Mutations in a minibinder designed against an alphaproteobacterial ribonuclease P protein

The target is the protein component of ribonuclease P from Alphaproteobacteria.

Target sequence: MKRLKQRADFLAAAAGHRAPAGGFVLQARDRHEDGPVRVGFTCSKKVGNSVERNRVRRRLREVVRLSPPEAMRRGFDYVLIGRTTALQMPFDRLVEDFGRALRRVHASRPDPKSQSVNAGGTPNTTPHRGAK

Starting binder sequence: MSAYSRYESAEEEEARYIERGLREARYLIKQYERLAGRSRAARRELRRRMERLFDEYFDVEDDD

Predicted structure:
Amino acid sequence: MKRLKQRADFLAAAAGHRAPAGGFVLQARDRHEDGPVRVGFTCSKKVGNSVERNRVRRRLREVVRLSPPEAMRRGFDYVLIGRTTALQMPFDRLVEDFGRALRRVHASRPDPKSQSVNAGGTPNTTPHRGAK
Amino acid sequence: MSAYSRYESAEEEEARYIERGLREARYLIKQYERLAGRSRAARRELRRRMERLFDEYFDVEDDD
């Protein structure tokens, strides 16, 4: 796992999939290439002063470090945008929220690439519009 | 006035603020993808807008 450092990579992640959580917003971007997981940390300017912002980023770095690495996909960039509540949320809650957010960014938009083993075929199966 | 829309959640305002910043970021990344044909002045302006985005909305770790 590597750290994102370039503003352009943070911009690209901002256009990716998102999953809000109580202490952060998770972004996930498929780089469309093989490679290590990369993770970036930022926070909302509304969090507070630089000491508070640094604390949020530090807490979120620890969340990622302690989370199961298999929950993140190779070839993806992830960015955690820290929120004010991350200053005081119980650490275990942040870890749980991160796991849930990871599942959401990979499931809430079933990316054809995540299933690009090429089911190949939904030529006539128009998804049921409003199917109950 | 409906308290429903203004009962205020500092958390909801923050979420909306983050979403606004992300929408601007999406716009800027598309402009950056077209930089190859742009003048130096246009590139400079896009760089300044990117810096403002990160100054106003998102604090990345190089600010520590």

All structures and effects on binding are a model's predictions, presumably reasonable but not measured.

Variant 1, Leu28Lys + Phe58Leu + Glu61Met, is predicted to bind far worse than the starting design, which remains the baseline. Originally, binder Leu28 only grazes target Leu11, Phe58 on the binder's strand rests against target Ile81, and Glu61 in the following loop forms a salt bridge with target Arg3. Methionine cannot supply that charge, but the variant has no reliable placement on the target, and no single mutation can be blamed.

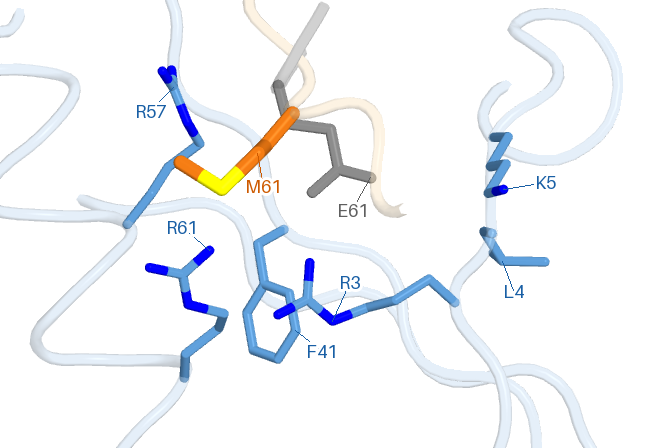
Glu61Met near target Arg3, Phe41, Arg57 and Arg61, with the old side chain in gray, the new one in orange and target residues in blue. The close-ups each come from a single predicted structure, whose polar contacts are dashed; some don't hold up in repeat predictions, and the text doesn't count them.

Variant 2, Glu51Trp + Asp59Trp, is also predicted to bind far worse, with no dependable bound structure. In the baseline, Glu51 in the binder's second helix hardly meets target Arg7, whereas binder Asp59 makes salt bridges with target Arg53 and Arg57. Replacing this acid with a bulky neutral ring is a plausible cause, though it is not isolated here.

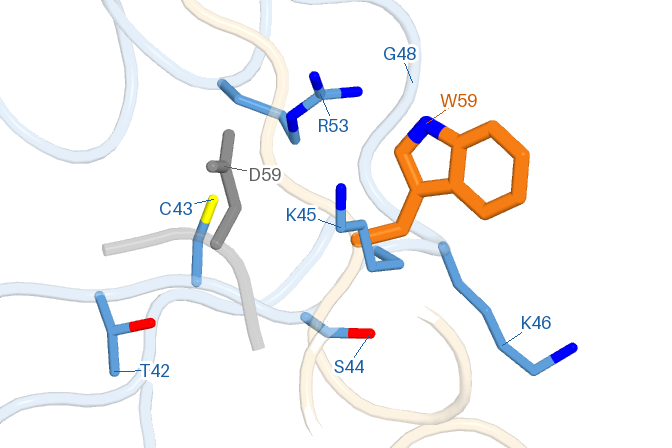
Asp59Trp, overlaid on the earlier design's pose, near target Thr42, Cys43, Lys45 and Arg53.

With variant 3, Ile18Val + Phe54Glu + Val60Ala, the modelled interface deteriorates sharply. Ile18 in the binder's first helix normally lies against target Val25, Ser44, Ile81 and Arg83. Binder Phe54 covers target Arg7, Phe10 and Leu11, and binder Val60 also meets Phe10. Every mutation removes nonpolar surface, which may be why no convincing complex emerges.

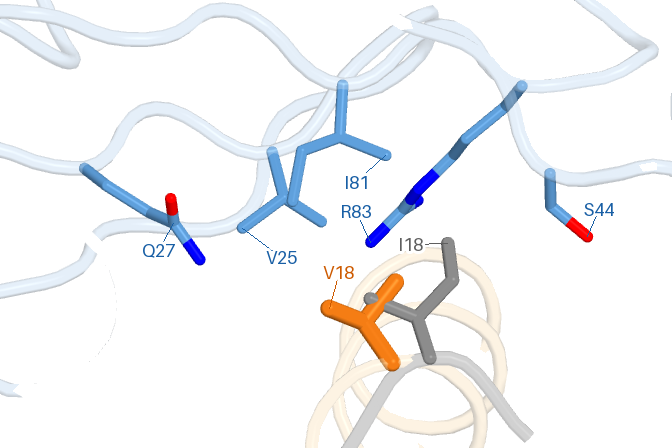
Ile18Val near target Val25, Ser44, Ile81 and Arg83.

Variant 4, Phe54Leu, is predicted to bind better and becomes the baseline. The leucine, in the second helix, keeps contact with target Arg7 and Leu11 but not Phe10. Binder Glu51 gains a backbone hydrogen bond with target Arg7, and binder Glu61 pairs its backbone with target Phe41, while several first-helix contacts are lost, including the binder Glu14 salt bridge to target Arg83. Removing the ring may let the binder settle differently, but these mixed changes do not clearly explain the gain.

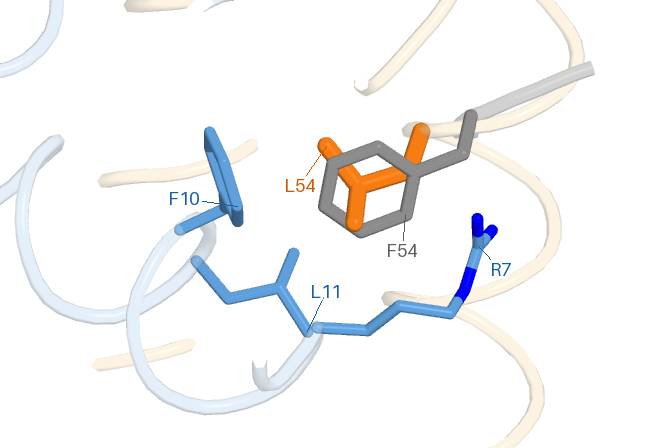
Phe54Leu near target Arg7, Phe10 and Leu11.

For variant 5, Glu14Tyr + Ile18Leu, predicted binding is much worse, and the binder cannot be placed with confidence. Baseline Glu14, in the first helix, hydrogen-bonds to target Ser44 and Thr84, while binder Ile18 sits against target Ser44, Ile81 and Arg83. Tyrosine may be too large for this polar site, and leucine's different branching may fit poorly beside it.

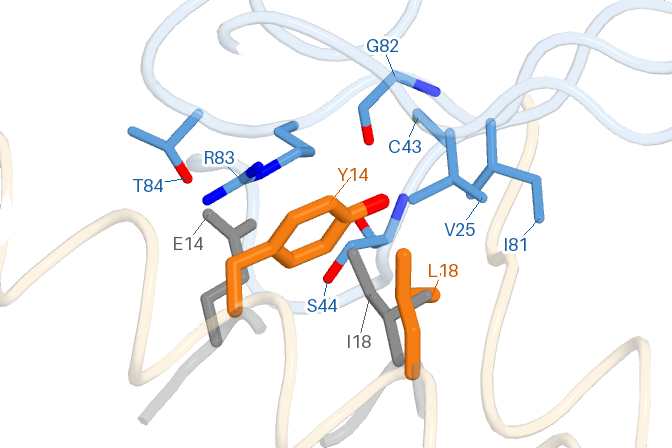
Glu14Tyr + Ile18Leu, overlaid on the earlier design's pose, near target Ser44, Ile81, Arg83 and Thr84.

Variant 6, Phe58Ile + Val60Pro + Glu61Tyr, causes a large deterioration of the modelled interface, leaving no trustworthy pose. In the baseline, binder Phe58 and Val60 contact target Ile81 and Phe10, respectively, and binder Glu61 forms salt bridges with target Arg3 and Arg61. Proline lacks an amide hydrogen and suits strands poorly, and tyrosine removes the charge, so several causes are possible.

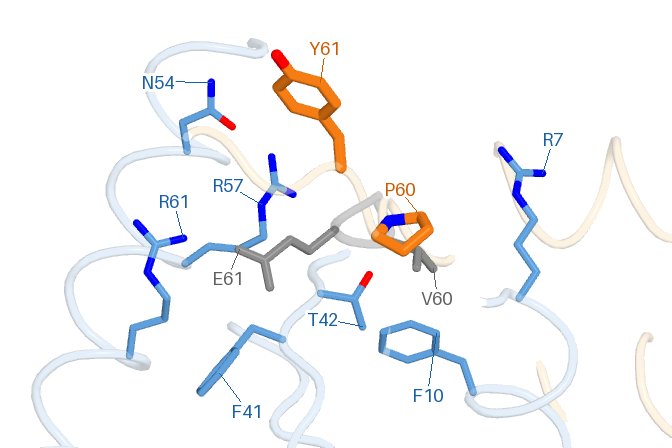
Val60Pro + Glu61Tyr near target Phe10, Phe41, Thr42 and Arg61.

In variant 7, Ala25Leu + Arg47Phe + Val60Thr, the modelled interface improves, and all three mutations are carried forward. Leu25 in the first helix rests on target Ala14, which alanine scarcely reached. Phe47 in the second helix covers target Ala8 and Leu11, where arginine had no consistent partner. Binder Thr60, similar in shape to valine, retains target Phe10 and adds side-chain and backbone hydrogen bonds to target Thr42. Binder Asp63 also gains backbone pairing with target Lys5. Both the added nonpolar cover and the hydrogen bonds could contribute.

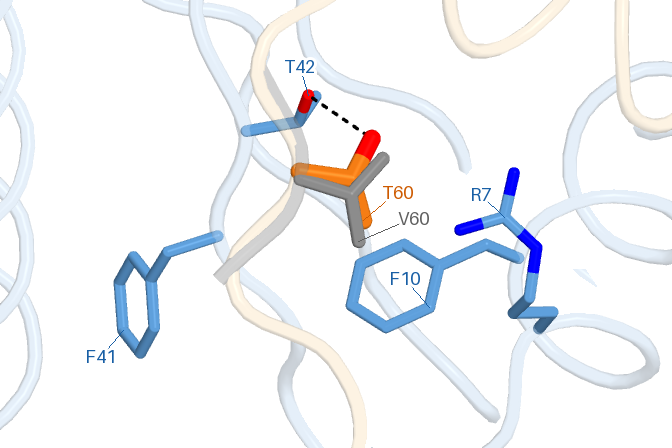
Val60Thr near target Phe10, Phe41 and Thr42.

Variant 8, Tyr17Phe, is predicted to bind about as well as the baseline and is not kept. This first-helix ring still lies along target Lys46 and now reaches Lys45, while binder Glu13 gains a salt bridge to Lys46. The tyrosine hydroxyl appears dispensable.

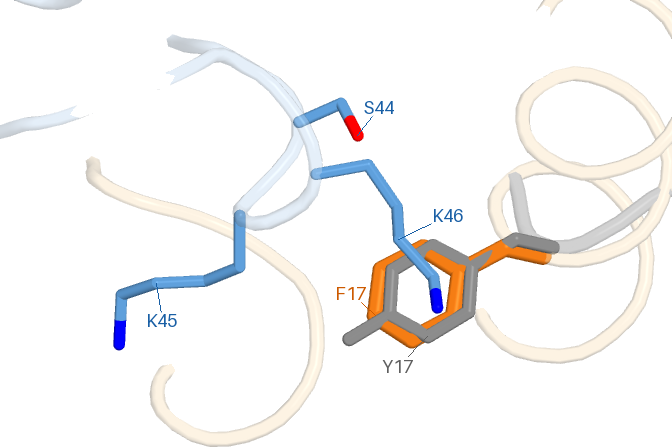
Tyr17Phe near target Ser44, Lys45 and Lys46.

Variant 9, Glu14Tyr + Tyr57Ser + Phe58Val, is predicted to bind far worse, and its position on the target is unresolved. It disturbs binder Glu14, which hydrogen-bonds to target Ser44 and Thr84, and shrinks both Tyr57, whose backbone pairs with target Lys45, and Phe58, which contacts target Ile81. Glu14Tyr has now accompanied a large loss twice, though never alone.

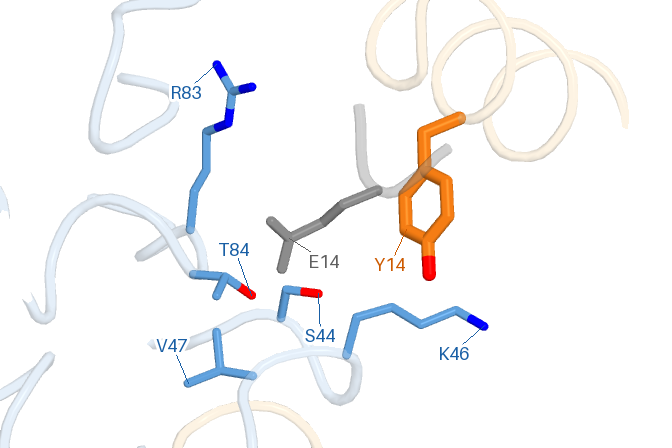
Glu14Tyr, overlaid on the earlier design's pose, near target Ser44, Lys46, Arg83 and Thr84.

Variant 10, Glu51Ser + Leu54Gln + Glu56Arg, leaves the modelled interface essentially unchanged in quality, so the baseline stands. In the second helix, Ser51 gives up a salt bridge to target Arg7 but keeps the backbone hydrogen bond. Binder Gln54 touches target Leu11 as leucine did, and position 56 only brushes target Lys45 with either charge. These positions seem tolerant, unless opposing effects cancel.

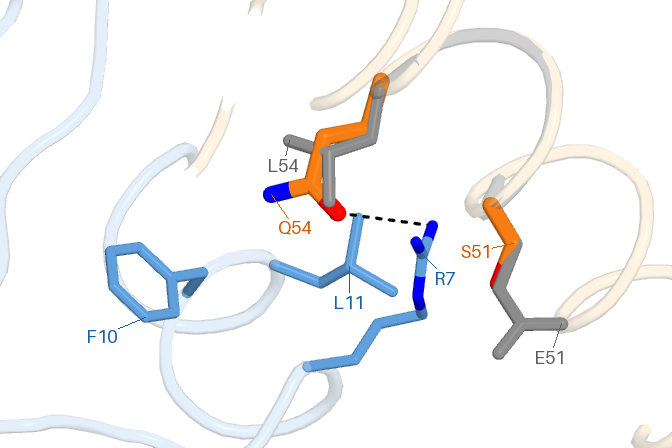
Glu51Ser + Leu54Gln near target Arg7, Phe10 and Leu11.

Variant 11, Ile29Tyr + Glu51Ser, is predicted to bind better and becomes the baseline. In the first helix, Ile29 touched target Ala14 and Ala15, whereas Tyr29 spans Leu11, Ala12 and Ala15. Small alanines plausibly leave room for a broad ring to lie against this target helix. Binder Ser51 loses glutamate's bonds to target Arg7 and makes only glancing contact. Tyrosine is thus the likelier source of the gain, although it is not tested alone.

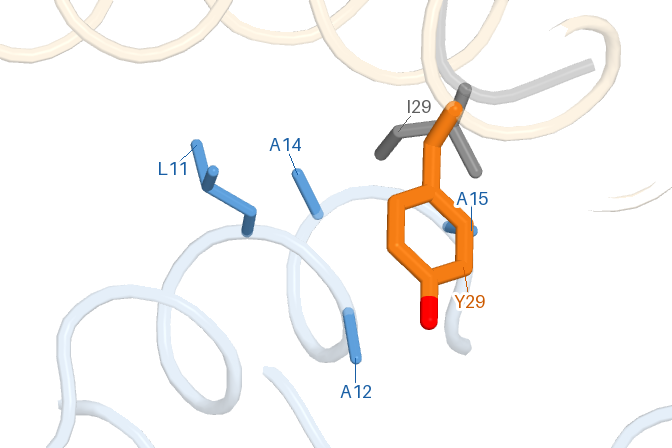
Ile29Tyr near target Leu11, Ala12, Ala14 and Ala15.

With variant 12, Asp59Trp, the modelled interface deteriorates, and the mutation is dropped. Tryptophan preserves backbone pairing with target Cys43 and contact with target Lys45 and Arg53. It loses the salt bridges to target Arg53 and Arg57, however, along with hydrogen bonds to Thr42 and Arg57. Neighbouring binder Thr60 also loses its hold on target Phe10 and Thr42. A small acid here appears both to complement the positive charge and to help seat the strand.

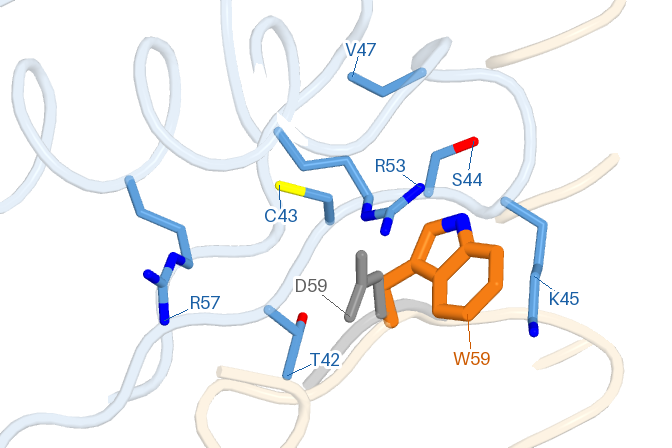
Asp59Trp near target Thr42, Cys43, Lys45, Arg53 and Arg57.

Variant 13, Leu22Ile, makes no appreciable difference to predicted binding and is set aside. Both isomers reach from the first helix to target Arg18 and Ile81, and contact with target Ala14 passes from binder Leu25 to Arg26. Side-chain branching seems to matter little here.

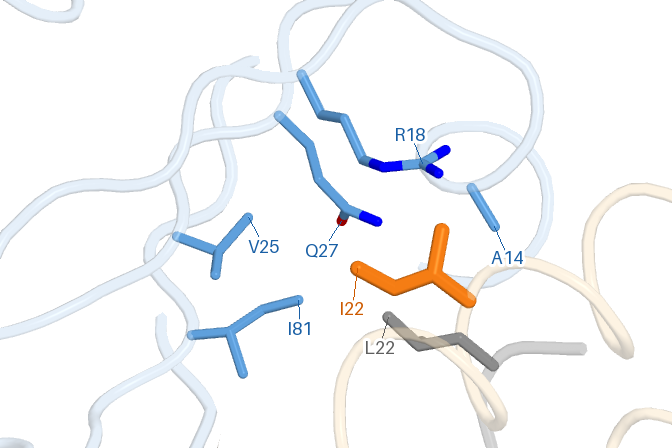
Leu22Ile near target Ala14, Arg18 and Ile81.

Variant 14, Phe47Gln + Met50Val, is predicted to bind worse and is not retained. Binder Phe47 covers target Arg7, Ala8 and Leu11, but glutamine makes no lasting contact. Binder Val50 still meets target Leu11, as methionine did, while binder Leu54 shifts from Leu11 to target Phe10. Loss of the ring is the more evident explanation, though the shorter valine may contribute.

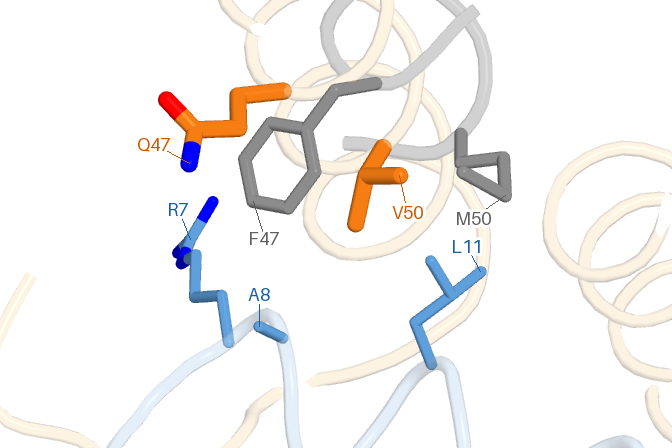
Phe47Gln + Met50Val near target Arg7, Ala8 and Leu11.

For variant 15, Leu54Arg, predicted binding is about the same, and leucine stays. The arginine maintains contact with target Arg7 and Leu11, presumably through its aliphatic stem. It also brings a like charge near Arg7, which loses its salt bridge to binder Asp62, yet no net penalty is apparent.

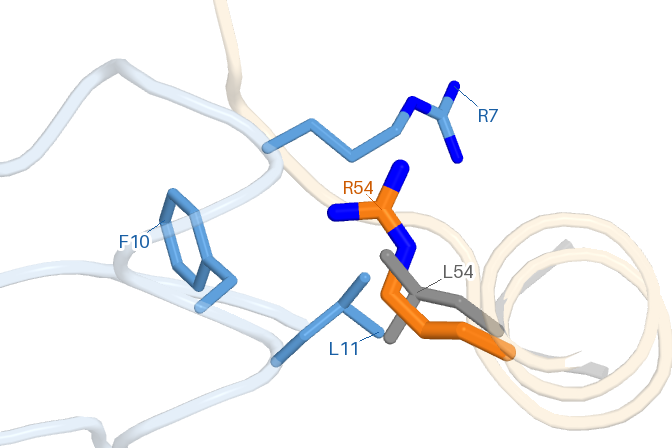
Leu54Arg near target Arg7, Phe10 and Leu11.

Variant 16, Leu22Phe + Asp64Phe, is predicted to bind much like the baseline and is not adopted. Binder Phe22 adds target Ala14 and Gln27 to leucine's contacts with Arg18 and Ile81. At the binder's C terminus, Phe64 forfeits a salt bridge to target Arg7 and finds no regular partner, and binder Arg26 loses a hydrogen bond to the backbone of target Ala15. Gains and losses may offset each other, or all may be minor.

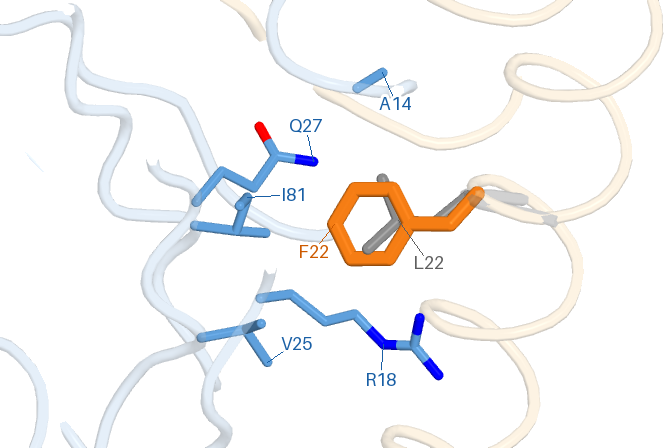
Leu22Phe near target Ala14, Arg18, Gln27 and Ile81.

The best design overall is variant 11, which carries Ala25Leu + Ile29Tyr + Arg47Phe + Glu51Ser + Phe54Leu + Val60Thr. It is predicted to bind far better than the starting design, with a confidently modelled interface.

Final binder sequence: MSAYSRYESAEEEEARYIERGLRELRYLYKQYERLAGRSRAARRELFRRMSRLLDEYFDTEDDD

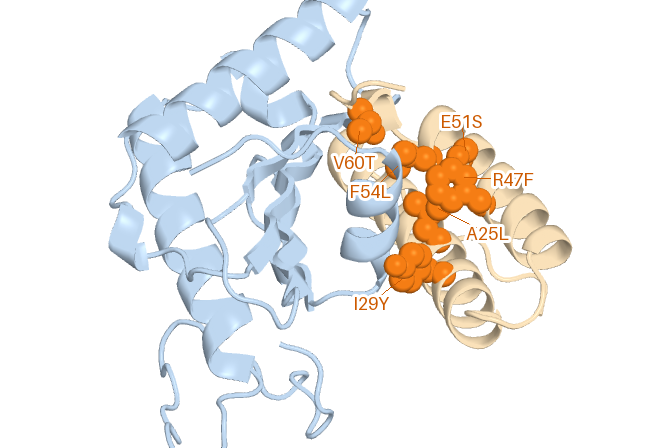
The whole final complex, with the target in pale blue, the binder in pale orange and side chains that differ from the start as orange spheres.

The predictions favor a binder that covers the target helix from Ala8 to Ala15 with large nonpolar or aromatic side chains, here Leu25, Tyr29 and Phe47, supported by Met50 and Leu54. They also favor an extended segment paired with target Phe41 to Lys45. Along it, binder Asp59 supplies a small acid for target Arg53 and Arg57, Thr60 a hydroxyl for target Thr42, and Glu61 an acid for target Arg3 and Arg61. Binder Glu14, hydrogen-bonded to target Ser44 and Thr84, and the hydrophobic Ile18 and Phe58 against target Ile81 seem worth preserving, although they are only mutated in combination. Binder positions 17, 22 and 54 accept some substitutions, with leucine preferred to phenylalanine at 54. The predictions argue most directly against tryptophan at binder position 59, and more tentatively against tyrosine at 14, a polar residue at 47, a smaller side chain at 58, proline at 60 and loss of the acid at 61.